Biochemist: What is the target, and where does the binder sit?

Structural biologist: It is the ribonuclease VapC from Campylobacterota, possibly just one domain. A 65-residue minibinder lies across helices and loops that form a hydrophobic patch with charged edges. All the structures and binding outcomes here are predicted, not measured.

Biochemist: The target sequence is: MILLDTNILIQILKGDKITTDKVESLPESIAISSISAMELYYGAFNKKEVRKIEKFISLFEIIHLSREISTKSIKLIQTYAKSHNLDIPDSLIASTAIVNRCKLLTYNVRDFKYIDGIELS

The starting binder is: RPEANKFILKYAREILNSEDGDIDPSLPRDEFIEFREENPGWSEEEAIELFKRIFGEEEILKVLQ

Backbone model:
């Protein structure tokens, strides 16, 4: 299973052909974190956009947060926040991938590659 | 299972191109029949779960009767 980062989802929403072709050709099923769903809603400009985002998100399997994911994220922040500027959303996305043994697909490879236990797609 | 990725992205594009994000309610039956023909390695149950996610449970129950 491959977890899609928020920036991949944004490019799909924009209709970016390179991104959509890449995701269509992935050799595994895809999912999103609830963090990415929240980030998409948070970025909406109006209620019409919120309705489209709702329908878009419903297409994907969502990996929900858990005690294990939150515990992992606390450790990632403790380890990497001051050395690599790891922020809270990225720690939760990375922890979702690690705990669920998913590869992470992202355009921000530098934001994740230093994290012990991450596997990038 | 990666065959679902193509269908997910197809309907992502349909949502982007629609004014309200609505999908044509006539599509689920024809698409389900075509998907089953193109993907014989998928069980009916697996295909139903994918299509419920894309079109909604109520719409797919109508297709299955």
């Amino acid at each position: 299973m491959i977890l899609l980062d928020t920036n991949i989802l944004i490019q799909i929403l924009k209709g970016d052909k390179i991104t959509t072709d890449k995701v269509e050709s992935l050799p595994e099923s895809i999912a999103i974190s609830s963090i990415s769903a929240m980030e998409l809603y948070y970025g909406a400009f109006n209620k019409k956009e919120v309705r489209k985002i709702e329908k878009f998100i419903s297409l994907f399997e969502i990996i929900h947060l858990s005690r294990e994911i939150s515990t992992k994220s606390i450790k990632l922040i403790q380890t990497y926040a001051k050395s690599h500027n790891l922020d809270i959303p990225d720690s939760l996305i990375a922890s979702t991938a690690i705990v669920n043994r998913c590869k992470l697909l992202t355009y921000n490879v530098r934001d994740f590659k230093y994290i012990d236990g991450i596997e990038l797609s | 299972r990666p065959e679902a990725n193509k269908f997910i992205l197809k309907y992502a594009r349909e949502i982007l191109n629609s004014e309200d994000g609505d999908i044509d309610p006539s599509l689920p039956r024809d698409e389900f029949i075509e998907f089953r023909e193109e993907n014989p390695g998928w069980s009916e149950e697996e295909a139903i779960e994918l299509f419920k996610r894309i079109f909604g449970e109520e719409e797919i129950l109508k297709v299955l009767q």

What happens with binder swaps Asn5 to His, Ile8 to Val and Leu9 to Phe, in helix 1?

Structural biologist: Predicted affinity is lower. Ile8 rests against the target's Ile30 and Phe60, whereas the shorter valine only grazes target Leu59. Phe9 reaches the abandoned pair, but binder Ala12 loses target Phe56, so the helix may sit less snugly. Only improvements carry forward, so the start remains the best design so far.

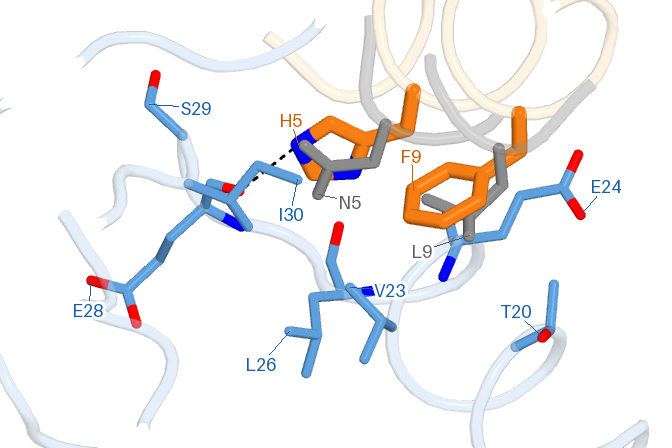
Asn5 to His and Leu9 to Phe, old side chains gray and new orange, with target residues including Glu24 and Ile30 in blue. Here and below, any dashes link polar atoms that lie close in one sampled model; the discussion ignores those that don't recur across predictions.

Biochemist: And Asn5 to Lys, Arg13 to His and Ile15 to Gln?

Structural biologist: That is predicted to be very damaging, with no reliable placement. These helix 1 swaps remove Asn5's hydrogen bonds to the target backbone, Arg13's salt bridge to target Glu24 and Ile15's hydrophobic contact with target Leu59. Any could matter.

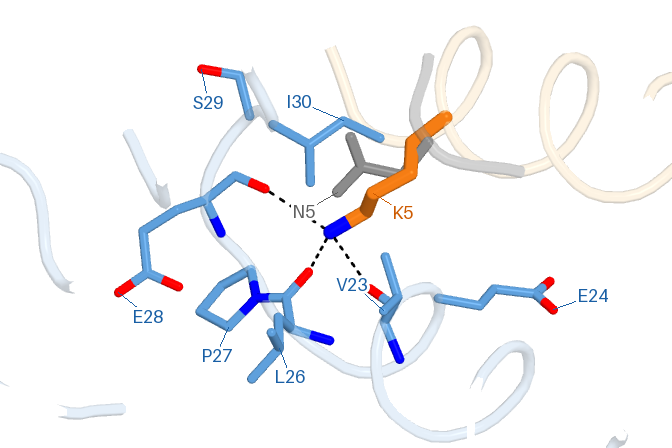
Asn5 to Lys beside target Glu24, Glu28 and Ile30.

Biochemist: What about Ser18 to Ile and Asp22 to Gly, in the following loop?

Structural biologist: The variant is predicted to bind worse, and its position is uncertain. Originally, Ser18's backbone hydrogen-bonds to target Lys52 and Asp22 pairs with target Lys55. Glycine removes that charge and may loosen the loop.

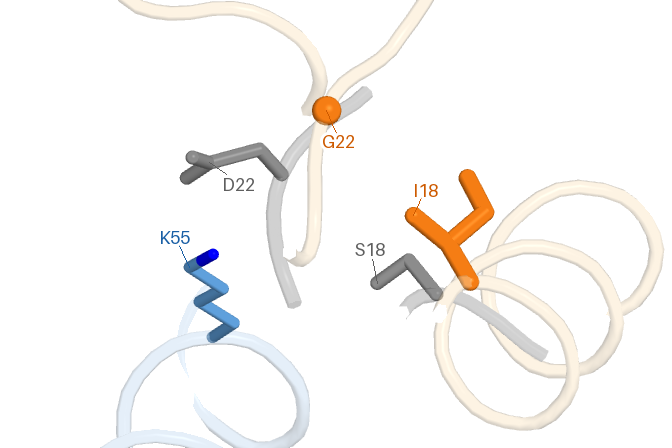
Ser18 to Ile and Asp22 to Gly, with target Lys55.

Biochemist: Phe32 to Tyr and Ile33 to Glu, in helix 2?

Structural biologist: They are predicted to be tolerated, without gain, and are not kept. Neither position steadily touches the target, before or after.

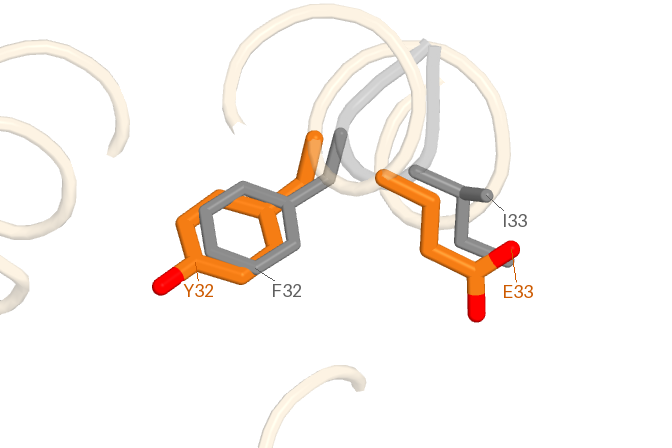
Phe32 to Tyr and Ile33 to Glu, with no target residue close enough to draw.

Biochemist: How about Lys6 to Pro and Leu16 to Ala?

Structural biologist: This step is predicted to be advantageous, giving a new best design so far. Pro6 settles against target Glu24, which lysine only brushed. Ala16 keeps leucine's contact with target Leu13 and its backbone hydrogen bond to target Lys52. Binder Ile8 and Tyr11 also gain target Leu59, suggesting that helix 1 seats better, though neither swap can be credited alone.

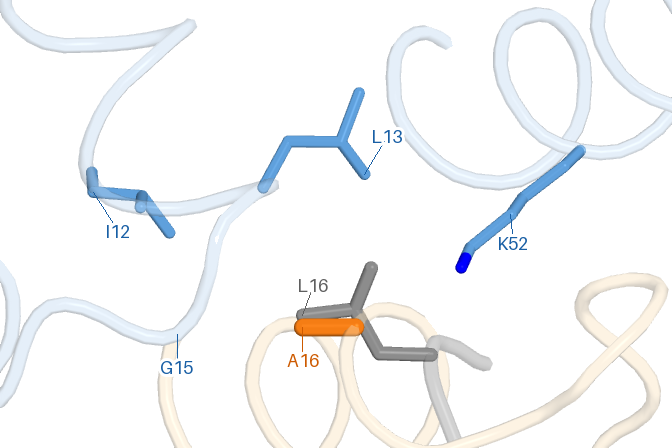
Leu16 to Ala near target Leu13 and Lys52.

Biochemist: Then Leu9 to Ala, Arg13 to Glu and, in the loop, Gly21 to Pro?

Structural biologist: Predicted affinity is far lower, and no dependable complex emerges. Alanine probably cannot fill Leu9's place among target Ile12, Thr20, Val23 and Glu24. Glutamate would also repel Arg13's partners, target Asp21 and Glu24.

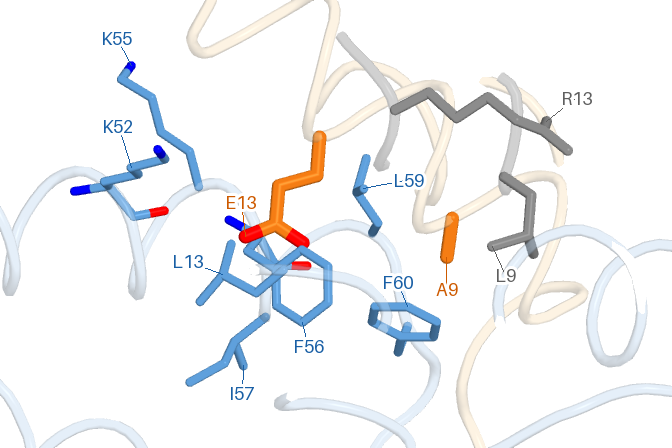
Leu9 to Ala and Arg13 to Glu, overlaid on the earlier design's pose, with target Leu13, Phe56 and Phe60.

Biochemist: Ile8 to Pro, Ala16 to Leu and, in helix 3, Ile54 to Met?

Structural biologist: These are predicted to be very damaging, leaving the placement unresolved. Ile8 covers target Ile30, Leu59 and Phe60, and Ile54 shares that leucine. Proline in mid-helix is my main suspect, since the starting design accommodates Leu16.

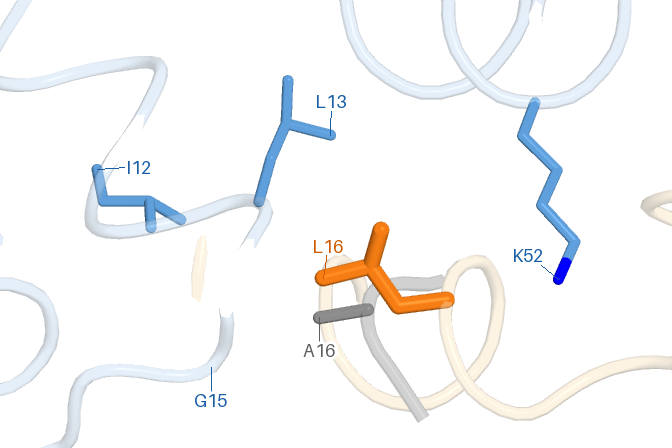
Ala16 to Leu near target Leu13 and Lys52.

Biochemist: What of Leu9 to Pro, Ala16 to Pro and Ile54 to Lys?

Structural biologist: Binding is predicted to be much worse, with no trustworthy arrangement. Prolines lack the amide hydrogen that holds a helix together, so they may distort helix 1. Lysine also puts a charge where Ile54 meets target Leu59.

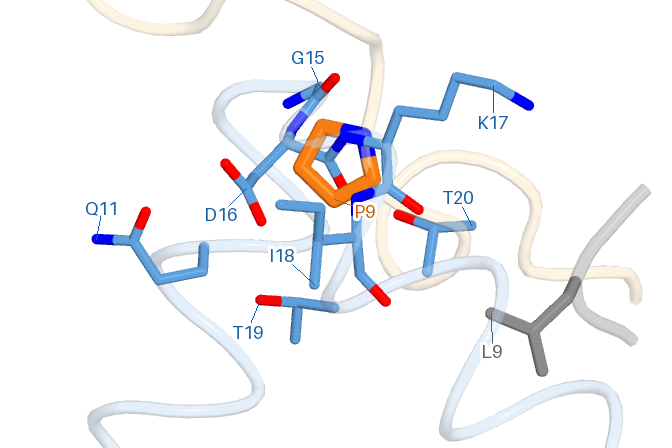
Leu9 to Pro, overlaid on the earlier design's pose, with target Gln11, Gly15 and Thr20.

Biochemist: Arg1 to Glu, at the N terminus, with Asn5 to Asp?

Structural biologist: Predicted affinity is much lower, and the binder finds no clear seat. Arg1 hardly touches the target, but Asn5 hydrogen-bonds to the backbone of target Leu26 and Glu28. Aspartate has a similar shape without the donor group, and its charge may suit this acidic edge poorly.

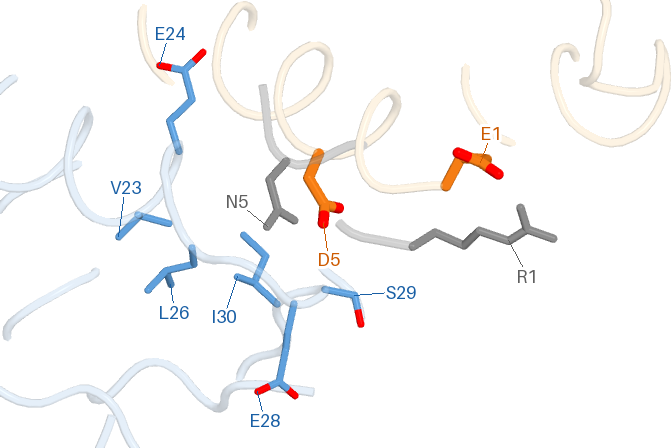
Asn5 to Asp and Arg1 to Glu, with target Glu24, Leu26 and Glu28.

Biochemist: And Pro2 to Met, Leu9 to Met and Ile54 to Val?

Structural biologist: The set is predicted to be tolerated, but is not kept. Met9 has leucine's partners and Val54 still meets target Leu59. Pro2's contacts with target Pro27 and Glu28, at the start of helix 1, disappear without evident net cost.

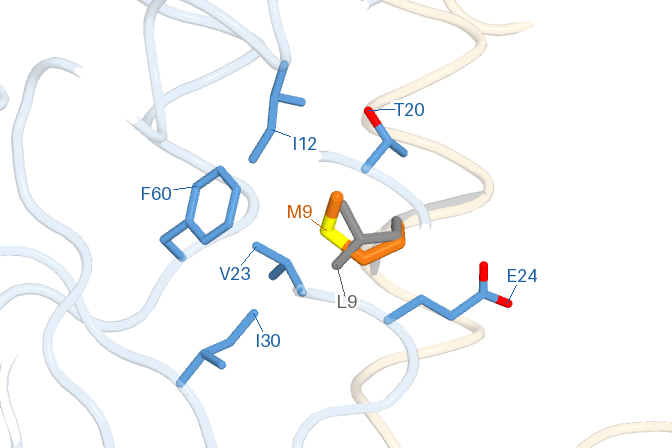
Leu9 to Met among target Ile12, Thr20, Val23 and Glu24.

Biochemist: Asp20 to Glu in the loop, with Arg53 to Asp in helix 3?

Structural biologist: That variant is predicted to bind far worse and cannot be placed reliably. Asp20 only skims the target, whereas Arg53 hydrogen-bonds to target Leu59's backbone and lies against target Phe60. A short, acidic aspartate probably does neither.

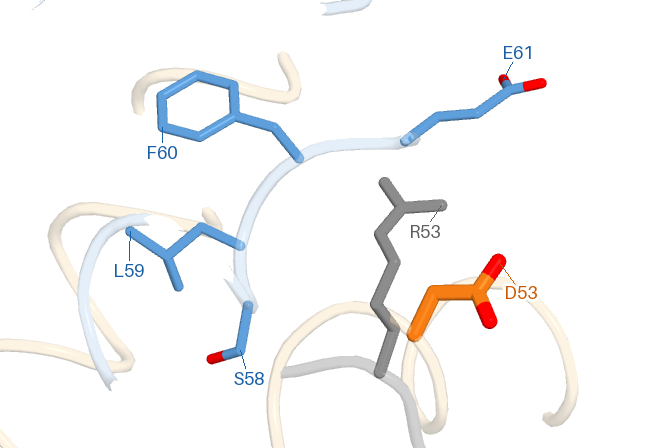
Arg53 to Asp, overlaid on the earlier design's pose, with target Leu59, Phe60 and Glu61.

Biochemist: Pro6 to Leu and Asp22 to Glu?

Structural biologist: Predicted affinity is about the same, so neither carries forward. Leucine retains proline's contact with target Glu24. Glu22 loses the salt bridge to target Lys55, suggesting that this pairing is dispensable.

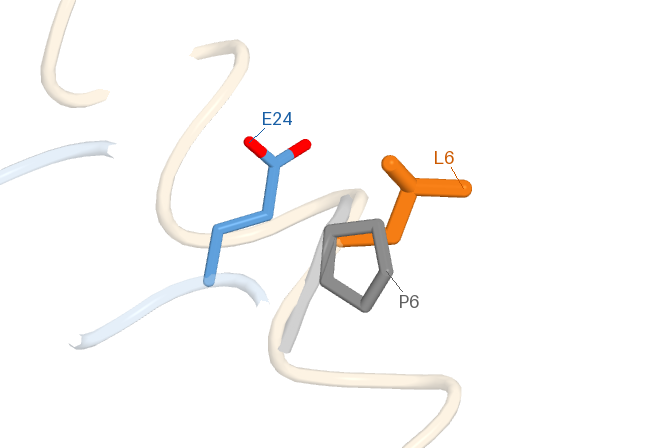
Pro6 to Leu beside target Glu24.

Biochemist: What about Asn5 to Ser, Ala12 to Val and Asp20 to His?

Structural biologist: Together they are predicted to be severely damaging, with no convincing placement. Serine may be too short for Asn5's hydrogen bonds, and branched valine may crowd the spot where Ala12, in helix 1, meets target Phe56.

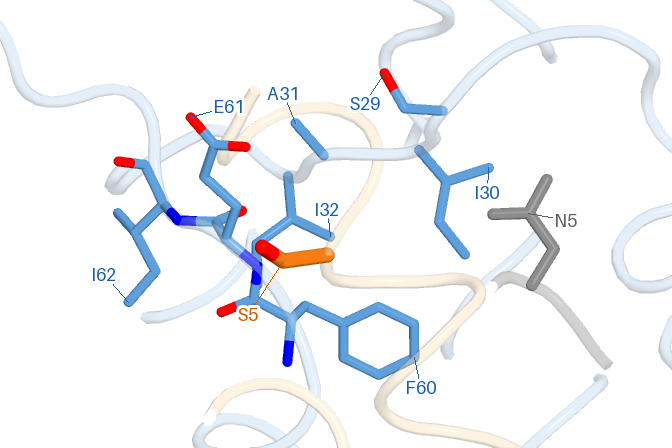
Asn5 to Ser, overlaid on the earlier design's pose, with target Ser29, Ile30 and Phe60.

Biochemist: Leu9 to Met, Tyr11 to Leu and Asp22 to Asn?

Structural biologist: This design is predicted to bind better and becomes the best design so far. Met9 keeps the same neighbours, and Leu11 replaces tyrosine against target Leu59, a plausible hydrophobic match. Binder Ile54 gains a backbone hydrogen bond to target Ser58, while Asn22 gives up the salt bridge and Ile8 loses target Ile30. No single swap can claim the gain.

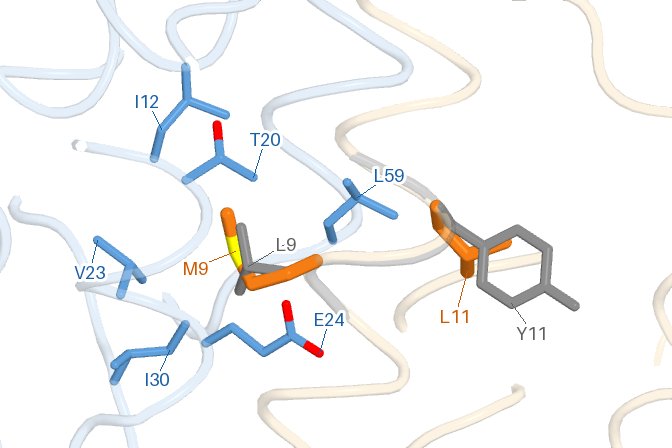
Leu9 to Met and Tyr11 to Leu, with target Ile12, Val23 and Leu59.

Biochemist: Next, Asp20 to Gly and Arg53 to Ala?

Structural biologist: Predicted affinity is lower. Gly20 gives up aspartate's packing against target Lys48. Ala53 loses arginine's hydrogen bond and its contacts with target Phe60 and Glu61. Both replacements seem too short to hold the patch's edges.

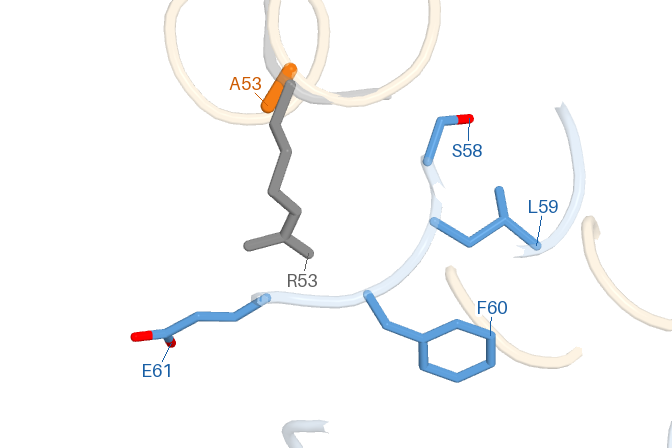
Arg53 to Ala near target Ser58, Leu59, Phe60 and Glu61.

Biochemist: Leu11 to Phe, with Glu19 to Leu and Asp20 to Leu in the loop?

Structural biologist: Binding is predicted to be far worse, with the arrangement uncertain. The loop loses two acids near target Lys48, probably weakening electrostatic attraction. Phe11 is a less obvious culprit, since tyrosine fits there in earlier designs.

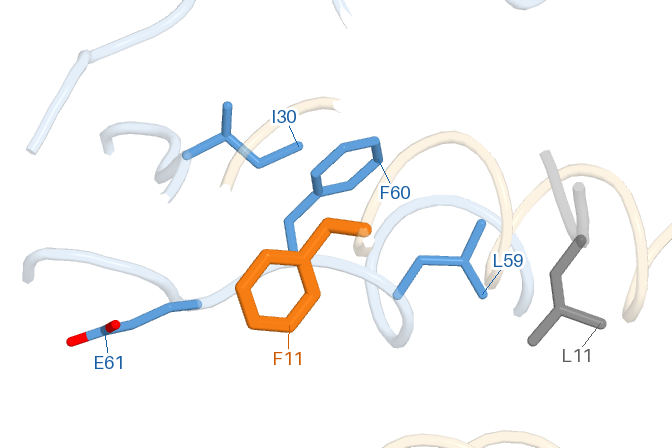
Leu11 to Phe, overlaid on the earlier design's pose, with target Ile30, Leu59 and Phe60.

Biochemist: And Phe7 to Leu, Arg29 to Lys and Lys52 to Thr, in binder helices 1, 2 and 3?

Structural biologist: Predicted affinity is higher, making this the best design so far. Binder Ile8 regains target Ile30, but none of the swapped positions steadily touches the target, so their contacts do not explain the gain.

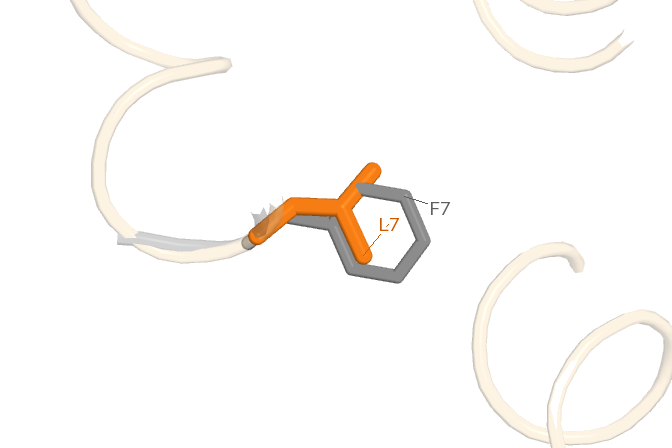
Phe7 to Leu, with no target residue close enough to draw.

Biochemist: Arg53 to Ala, Ile54 to Val and, in helix 4, Lys62 to Arg?

Structural biologist: The step is predicted to be very damaging. Positions 53 and 54 lose their hydrogen bonds and packing along target Ser58 to Glu61, and binder Ile8 loses target Leu59. Position 62 makes no steady contact. Since Val54 is tolerated in an earlier step, its effect may depend on having Arg53 alongside.

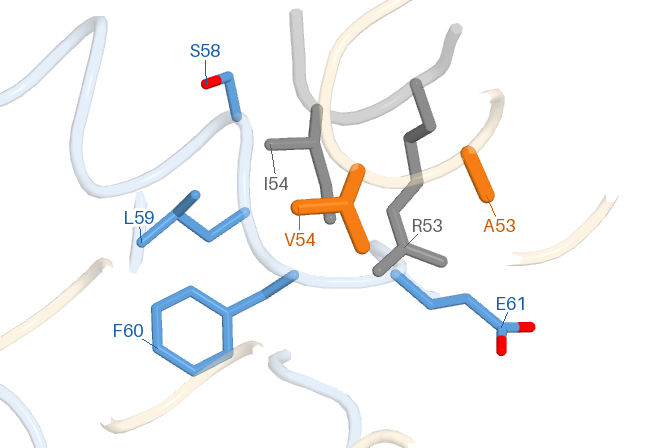
Arg53 to Ala and Ile54 to Val, with target Ser58 to Glu61.

Biochemist: How about Asn5 to Val, Asp20 to Gly and Ile54 to Val?

Structural biologist: This variant is predicted to bind much worse. Val5 touches target Glu24 and Ile30, but its side chain cannot hydrogen-bond, and binder Pro2, Pro6 and Ile8 all lose contacts. Gly20 only skims target Lys48, and Val54 loses the bond to target Ser58. Asn5 looks like an anchor, though it never changes alone.

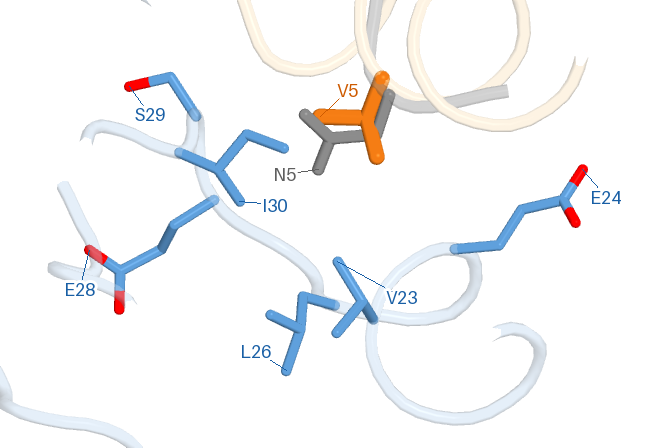
Asn5 to Val beside target Glu24, Leu26, Glu28 and Ile30.

Biochemist: Which design is best overall?

Structural biologist: The one carrying Pro6, Leu7, Met9, Leu11, Ala16, Asn22, Lys29 and Thr52. It is predicted to bind far better than the start, with a confidently modelled interface. Its sequence is: RPEANPLIMKLAREIANSEDGNIDPSLPKDEFIEFREENPGWSEEEAIELFTRIFGEEEILKVLQ

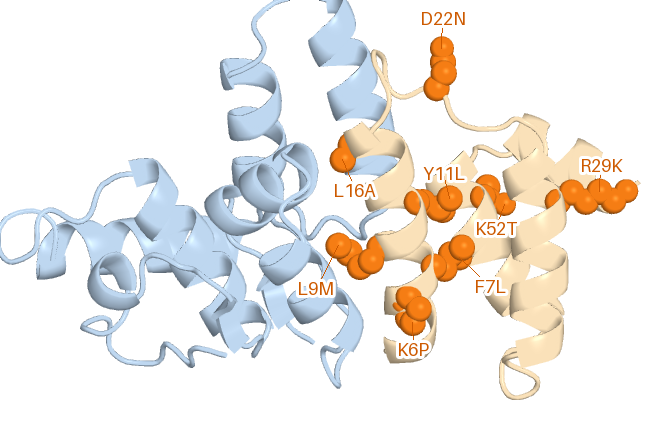
The final complex, target pale blue and binder pale orange, with side chains that differ from the start as orange spheres.

Biochemist: So what does this target want from a binder?

Structural biologist: The predictions favor a hydrophobic face on helix 1: Ile8, Leu11 and Ile15 around target Leu59, leucine or methionine at 9 against target Ile12 and Val23, and small alanines at 12 and 16. Around that face, they favor Asn5 and Arg53 hydrogen-bonding to the target backbone, Arg13 pairing with target Asp21 and Glu24, and loop acids at 19 and 20 near target Lys48. Binder Ile54 adds hydrophobic support from helix 3.

They disfavor combinations that replace Asn5, shorten Arg53, remove or reverse the charges at 13, 19 and 20, or put proline deep in helix 1, although it fits near the start, at 6. Every step combines swaps, so these preferences for individual positions remain inferences.